User: How does a small helical binder grip a surface where greasy side chains lie among acids and arginines? The target is a VapC family toxin of a type II toxin-antitoxin system, from a Euryarchaeota archaeon.

Target: MSEEEAIEGGRLERIYLDTCVWCRLFDELDHERIMEEFRAIVRILDKARMGRLVIVKSEVLFYEISRMTGDERDTVERLIDEISDEMIRTTVKTKEVMEDLVSECGLNPVDALHIALAIEHDVDLFLTTDSEILNKRDCIEHYGVDVKNPVEYGAGIDGC

Starting binder: NKEIKRVNRFLSEFLLGLLRAKPNGDEEAIEKYIEEFEKKRSKQPPYLAEKMEKRLKFYLEILQ

Predicted complex (target, then binder):
């Protein structure tokens, strides 16, 4: 492997996990799809801990989590801080991108805010279990961020 | 139900403990967590004990 190939292969993918993805780890495991998503999320977190990818966090994520009334709220917050060292924050451009996503892709404002934040900070991949967001991925991806369910990300990880 | 909420909180903290211990290879911590889990489970009514047992097997399969 050439030095140039090794350097390029050393670039870490930067991933934004939606609130629903973080919370999946603490949901009831009463459906096969939920269990499959759980498995995929754990593998992604393990890769982040091994330094093979970067998971970002944001003030919007913590704001949504802080308004939760479930028993897992504090545990979710600690998990995010343990996994991620990179906090991304809104800029003056974030509102403009959010408004475009609402008008062009039909996203609700909170979803659009998460995605606009990811776009503004050059996140490679936005992971969500929300079908409303996933159904609009073709539109969102025109803005330069890939959108997937966690199971779709893990499909090639095991060398299949 | 207050007992279900206590079990759910316990399960959340147990998962976090396993997620912390696995990368460090801290088998002694994992064994201690499992021992505490089984003690908690033994005090639950059958339906919660069964839920806890299923959850433990799932977590250990994925995290080990």
């Amino acid at each position: 492997m050439s030095e140039e190939e090794a350097i390029e292969g050393g670039r870490l993918e930067r991933i934004y996990l939606d609130t629903c993805v973080w919370c999946r780890l603490f949901d009831e495991l009463d459906h096969e799809r939920i269990m499959e998503e759980f498995r995929a999320i754990v593998r992604i977190l393990d890769k982040a801990r091994m330094g093979r990818l970067v998971i970002v966090k944001s003030e919007v994520l913590f704001y949504e989590i802080s308004r939760m009334t479930g028993d897992e709220r504090d545990t979710v917050e600690r998990l995010i801080d343990e996994i991620s060292d990179e906090m991304i924050r809104t800029t003056v451009k974030t509102k403009e991108v959010m408004e475009d996503l609402v008008s062009e892709c039909g996203l609700n404002p909170v979803d659009a805010l998460h995605i606009a934040l990811a776009i503004e900070h050059d996140v490679d991949l936005f992971l969500t279990t929300d079908s409303e967001i996933l159904n609009k991925r073709d539109c969102i991806e025109h803005y330069g961020v890939d959108v997937k369910n966690p199971v779709e990300y893990g499909a090639g990880i095991d060398g299949c | 139900n207050k007992e279900i909420k206590r079990v759910n909180r316990f399960l959340s903290e147990f998962l976090l403990g396993l997620l912390r211990a696995k990368p460090n290879g801290d088998e002694e911590a994992i064994e201690k967590y499992i021992e505490e889990f089984e003690k908690k489970r033994s005090k639950q009514p059958p339906y919660l004990a069964e839920k806890m047992e299923k959850r433990l097997k799932f977590y250990l399969e994925i995290l080990q």

Model: It must cover the nonpolar parts while giving nearby charges suitable partners. All structures and binding effects here are a model's predictions, not measurements. Mutated residues are the binder's; those they contact are the target's. Each candidate is compared with the parent, the best design so far.

User: Imagine tyrosine in place of Ser12, methionine in place of Leu15 and tryptophan in place of Tyr59. Ser12 touches Phe26 and Thr75, Leu15 touches Leu25, Phe26 and Phe38, and Tyr59 touches Phe38. How does affinity compare?

Model: Predicted affinity is lower. Tyr12 adds Asp71 and Glu72, but the binder's Glu13 loses its hydrogen bond to Thr75. The added bulk may disturb the fit.

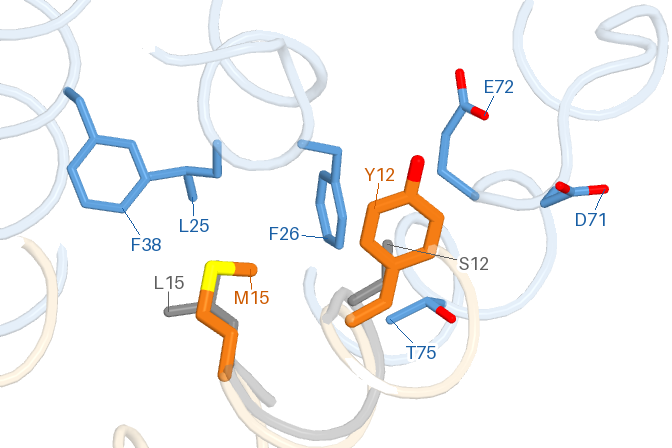
Tyr12 and Met15 near target Phe26 and Phe38, with old side chains gray, new ones orange and target residues blue. In every panel, a dashed line is a polar contact in that particular model; the text follows the consensus of the predictions, so the two can differ.

User: Is binding enhanced by tyrosines in place of Arg9, which touches Asp71, and Arg20, salt-bridged to Glu82?

Model: No, it is predicted to diminish. Tyr9 still touches Asp71, and Tyr20 hydrogen-bonds to Glu82 and Ile83's backbone, perhaps a poor trade for a charge pair.

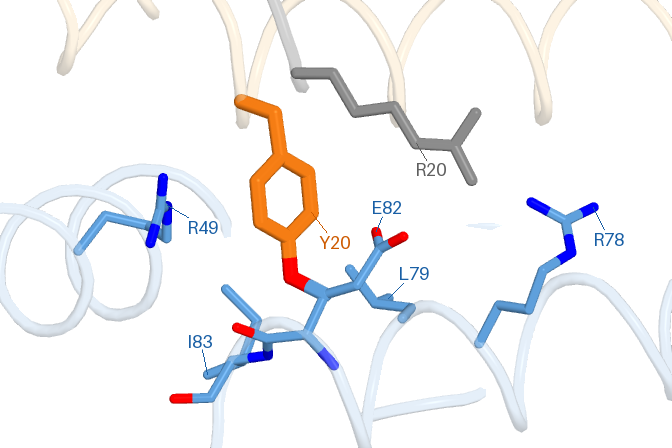
Tyrosine in place of Arg20, near target Glu82 and Ile83.

User: Lys51 pairs with Glu28; Ile62 rests on Phe38, Arg39 and Val42. Stronger or weaker with methionine in place of Lys51 and serine in place of Ile62?

Model: Stronger, by prediction, so both carry forward. Met51 has no lasting contact, Ser62 keeps only Phe38, and the binder's Leu63 picks up Val42. These contacts don't explain the gain.

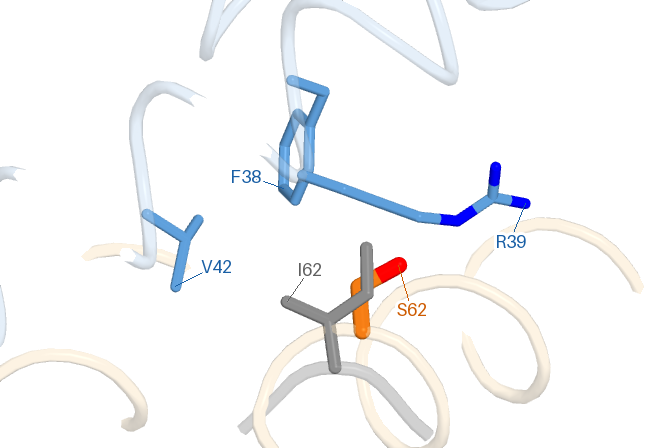
Serine in place of Ile62, near target Phe38, Arg39 and Val42.

User: Say whether binding rises with histidine in place of Arg9, phenylalanine in place of Ser12 and serine in place of Leu16. Arg9 grazes Asp71, Ser12 touches Phe26 and Thr75, and Leu16 covers Thr75, Arg78 and Leu79.

Model: It doesn't; predicted binding falls sharply. His9 hydrogen-bonds to Thr75 and Phe12 packs widely, but Ser16 hardly reaches Leu79. Uncovering that nonpolar patch may contribute.

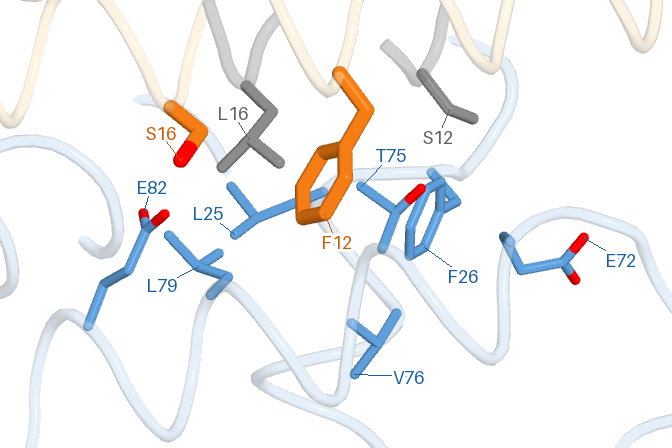
Phe12 and Ser16 near target Phe26, Thr75 and Leu79.

User: Is the binder less effective with glycine in place of Ala29, off the interface, and phenylalanine in place of Leu63, on Val42?

Model: Yes, less effective in the model. Phe63 still meets Val42; glycine may loosen the second helix.

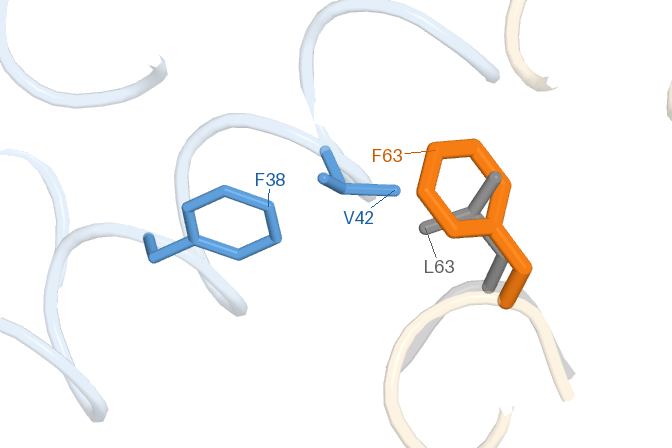
Phenylalanine in place of Leu63, near target Phe38 and Val42.

User: Should I expect a boost from glutamines in place of Ser12, against Phe26 and Thr75, and Leu19, whose backbone hydrogen-bonds to Arg49?

Model: No, expect a steep decline. The model cannot place this candidate reliably, so its contacts are unknown.

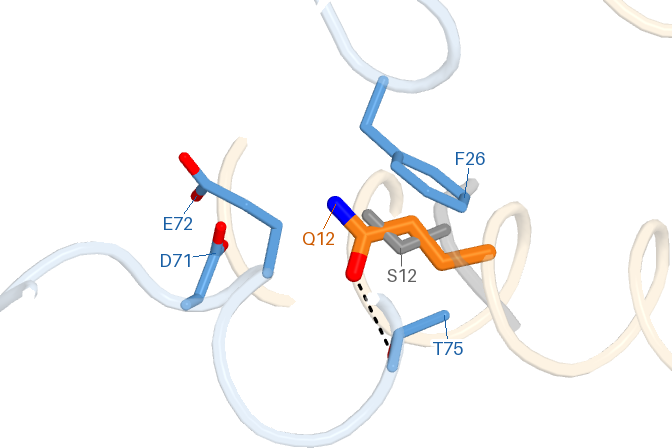
Glutamine in place of Ser12, near target Phe26 and Thr75.

User: Lys22 has no stable partner in this parent. How does histidine in its place compare?

Model: Predicted affinity is higher, and the mutation stays. His22 hydrogen-bonds to Asp46, its ring perhaps settling more readily than flexible lysine.

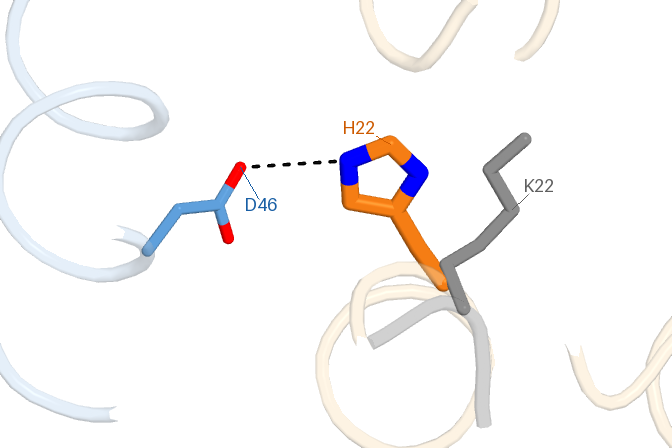
Histidine in place of Lys22, near target Asp46.

User: Is binding enhanced by alanine in place of Lys5, on Asp71, and glutamate in place of Pro23, which brushes Asp46 and Arg49?

Model: Yes, enhanced in the prediction, making this the parent. Ala5 keeps Asp71, and Glu23 forms a salt bridge with Arg49. The binder shifts, its Asn8 gaining Phe26 and Glu72 while its Ser12 and Glu13 leave Thr75. Either mutation could be responsible.

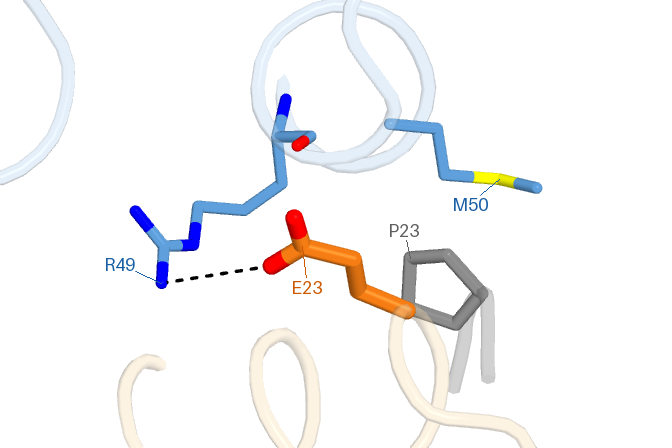
Glutamate in place of Pro23, near target Arg49 and Met50, with the old binder laid onto the new pose.

User: Stronger or weaker with glutamate in place of Ala5, which sits on Asp71?

Model: Much weaker, as modelled. Glu5 still touches Asp71, but the binder's Asn8 loses Glu72. This acidic patch probably repels another carboxylate.

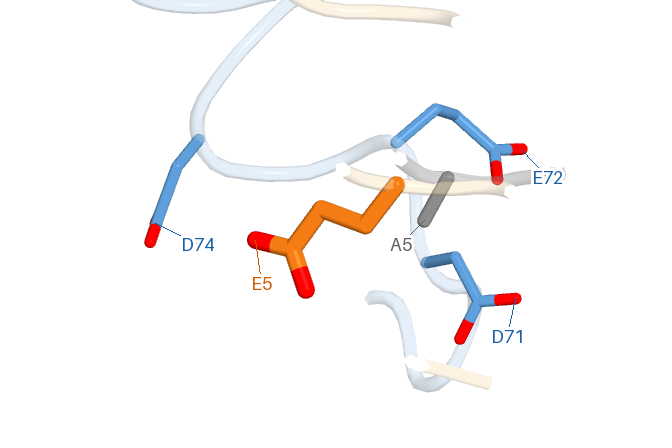
Glutamate in place of Ala5, near target Asp71, Glu72 and Asp74.

User: Say whether alanine in place of Glu13, salt-bridged to Arg78, raises binding.

Model: It doesn't; it greatly lowers predicted binding. Ala13 has no partner, and the binder's Asn8 again loses Glu72. The bridge likely anchors the first helix.

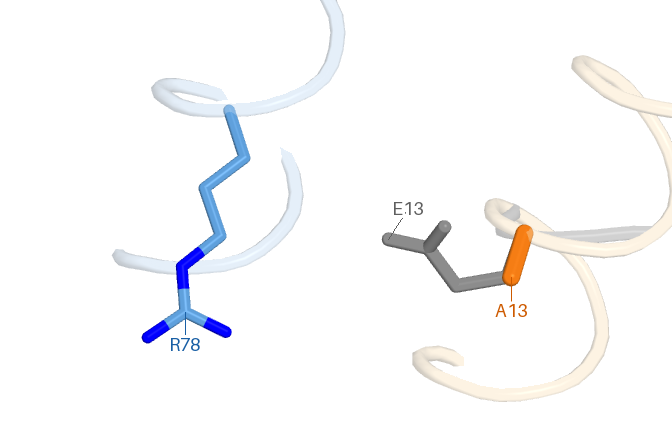
Alanine in place of Glu13, near target Arg78.

User: Ile4 skims Glu72, Ala5 touches Asp71, and Leu19 lies against Leu45, Asp46 and Arg49. Is the binder less effective with serines in place of Ile4 and Ala5 and glutamine in place of Leu19?

Model: Yes, far less by prediction, with no trustworthy pose. Both Gln19 candidates fare badly, suggesting this spot prefers a nonpolar side chain, though neither isolates it.

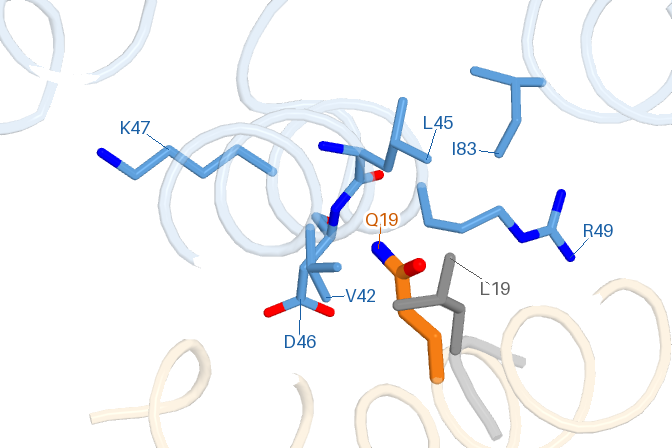
Glutamine in place of Leu19, near target Leu45 and Arg49, with the candidate laid onto the parent's pose.

User: Should I expect a boost from asparagine in place of His22, which hydrogen-bonds to Asp46 and touches Met50?

Model: No, expect a decline. Asn22 keeps the hydrogen bond but misses Met50, so the ring's packing may matter too.

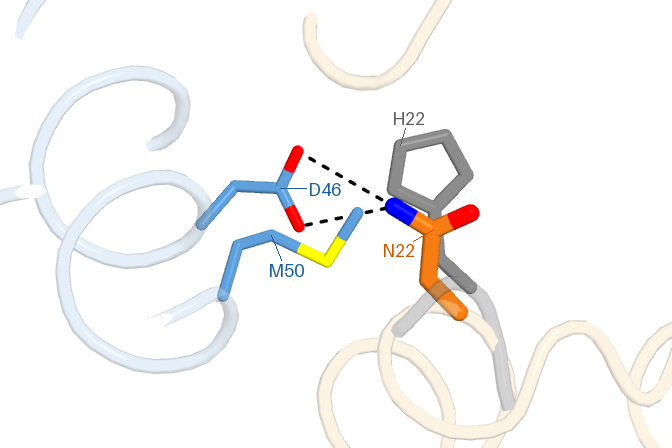
Asparagine in place of His22, near target Asp46 and Met50.

User: Imagine lysine in place of Tyr47, glutamine in place of Lys54 and glutamate in place of Ser62. Tyr47 has no partner, Lys54 touches Leu29 and bonds to its backbone, and Ser62 touches Val42 and bonds to Arg39's backbone. How does affinity compare?

Model: Computed affinity is higher, and all three carry forward. Lys47 stays free, Gln54 still touches Leu29, and Glu62 bridges Arg39 and Arg43. That charge pairing is a plausible cause, though not isolated.

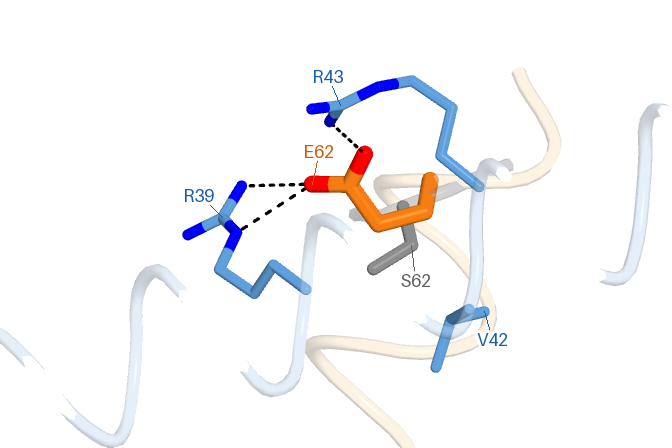
Glutamate in place of Ser62, near target Arg39, Val42 and Arg43.

User: Arg9 grazes Asp71 and Thr75, Arg20 pairs with Glu82, and Arg55 bonds to the backbone of Leu25 and Asp27. Is binding enhanced by lysines in place of Arg9 and Arg20 and asparagine in place of Arg55?

Model: No, predicted binding is greatly diminished, and the pose is uncertain. Asparagine may be too short for those backbone bonds.

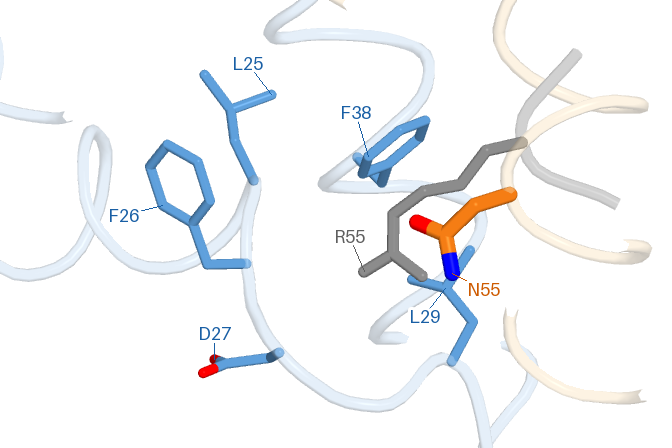
Asparagine in place of Arg55, near target Leu25 and Asp27.

User: Stronger or weaker with proline in place of Ala5, on Asp71?

Model: Neither; the prediction is comparable, and alanine stays. Pro5 keeps the contact, presumably tolerated because it is uncharged and near the helix's start.

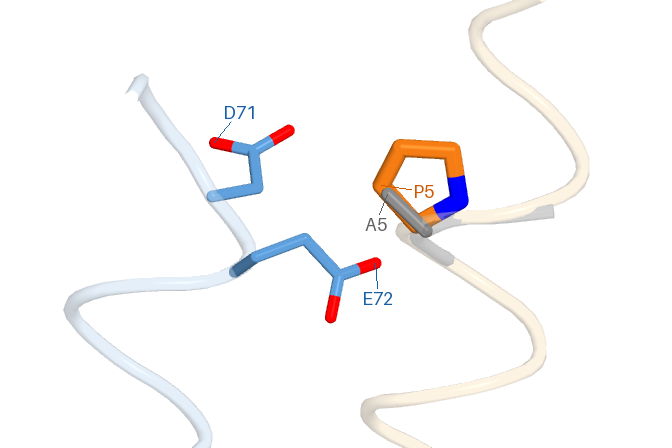
Proline in place of Ala5, near target Asp71 and Glu72.

User: Phe58 spans Leu29, Met35, Phe38 and Arg39; Tyr59 touches Phe38 and Val42. Say whether binding rises with valine in place of Phe58 and phenylalanine in place of Tyr59.

Model: It doesn't; modelled binding drops. Phe59 keeps both contacts, but Val58 loses Leu29 and Met35, probably underfilling this hydrophobic patch.

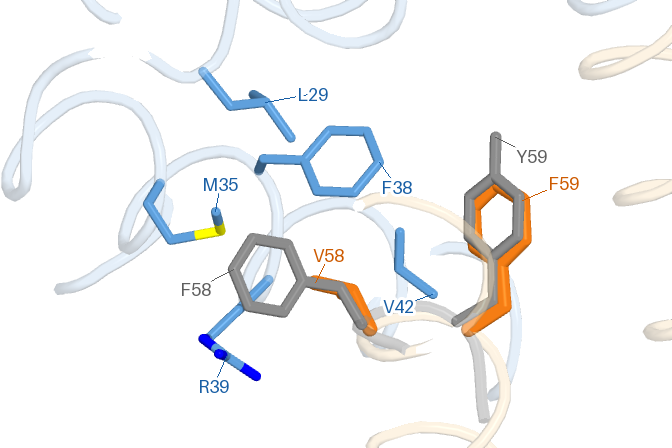
Val58 and Phe59 near target Leu29, Met35 and Phe38.

User: Ser12 touches Phe26, Leu16 covers Leu79, Glu82 and Ile83, and His22 bonds to Asp46. Is the binder less effective with alanine in place of Ser12, threonine in place of Leu16 and phenylalanine in place of His22?

Model: Yes, much less in the model. Ala12 adds Thr75, but Thr16 keeps only Glu82, and Phe22 trades the hydrogen bond for contact with Arg49. Both losses could matter.

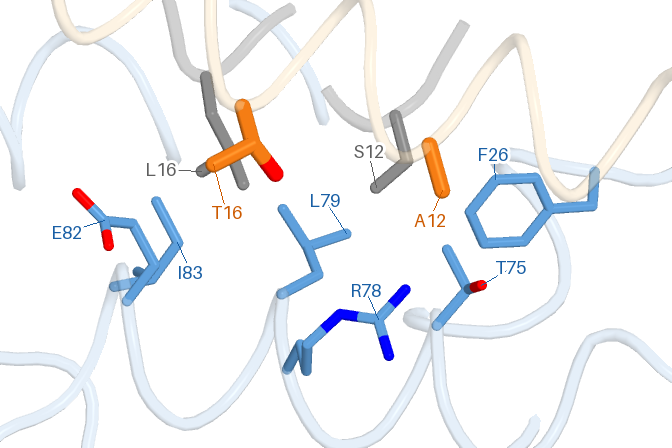
Thr16 and Ala12 near target Phe26, Leu79 and Ile83.

User: Should I expect a boost from serine in place of Pro45, a loop residue without a partner?

Model: No, expect no change. Serine makes no contact either, and proline stays.

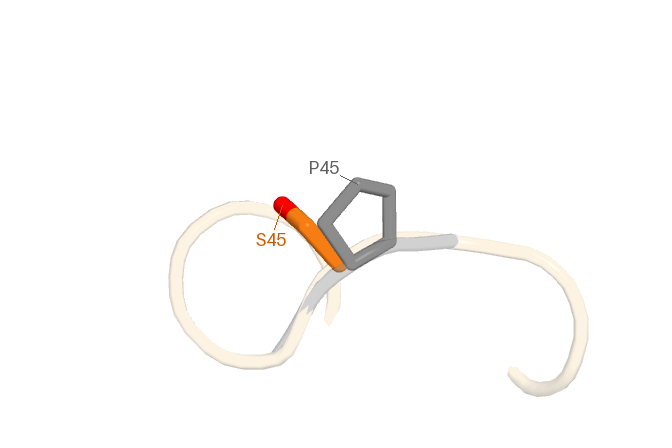
Serine in place of Pro45, with no target residue close enough to draw.

User: Imagine asparagine in place of Arg55 and phenylalanine in place of Leu63. Besides its backbone bonds, Arg55 touches Leu29 and Phe38; Leu63 touches Asp46. How does affinity compare?

Model: Predicted affinity is far lower, with no dependable pose. Both Asn55 candidates lose their footing, pointing to the arginine, although Phe63 also appeared in an earlier weaker candidate.

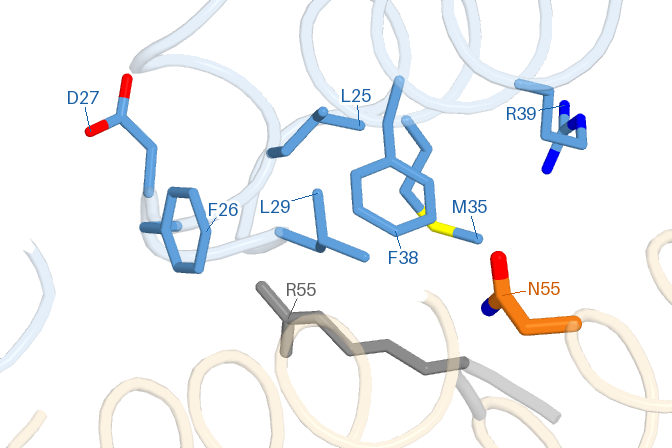
Asparagine in place of Arg55, near target Leu25, Asp27 and Phe38.

User: Which design is best overall, and what does this target want?

Model: The best is the parent carrying Ala5, His22, Glu23, Lys47, Met51, Gln54 and Glu62, predicted to bind far better than the start, with a confidently modelled interface.

Final binder: NKEIARVNRFLSEFLLGLLRAHENGDEEAIEKYIEEFEKKRSKQPPKLAEMMEQRLKFYLEELQ

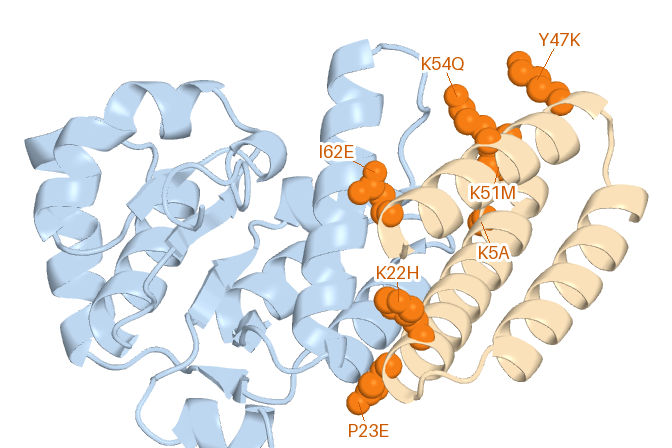
The final complex, target pale blue and binder pale orange, with side chains that differ from the start as orange spheres.

The predictions favor a nonpolar core ringed by matched charges. On the binder, that means leucines at 16 and 19 over the target's Leu79, Ile83 and Leu45, and aromatics at 58 and 59 over its Phe38. Glutamates at 13, 23 and 62 meet the target's Arg78, Arg49 and the Arg39/Arg43 pair. The binder's Arg20 pairs with Glu82, its Arg55 reaches the backbone of Leu25 and Asp27, and its His22 bonds to Asp46.

Single mutations give the clearest guidance: keep Glu13 and His22, and avoid an acid at position 5. Combined mutations argue more tentatively against bulk at 12, small or polar residues at 16 and 19, and shorter side chains at 55 and 58.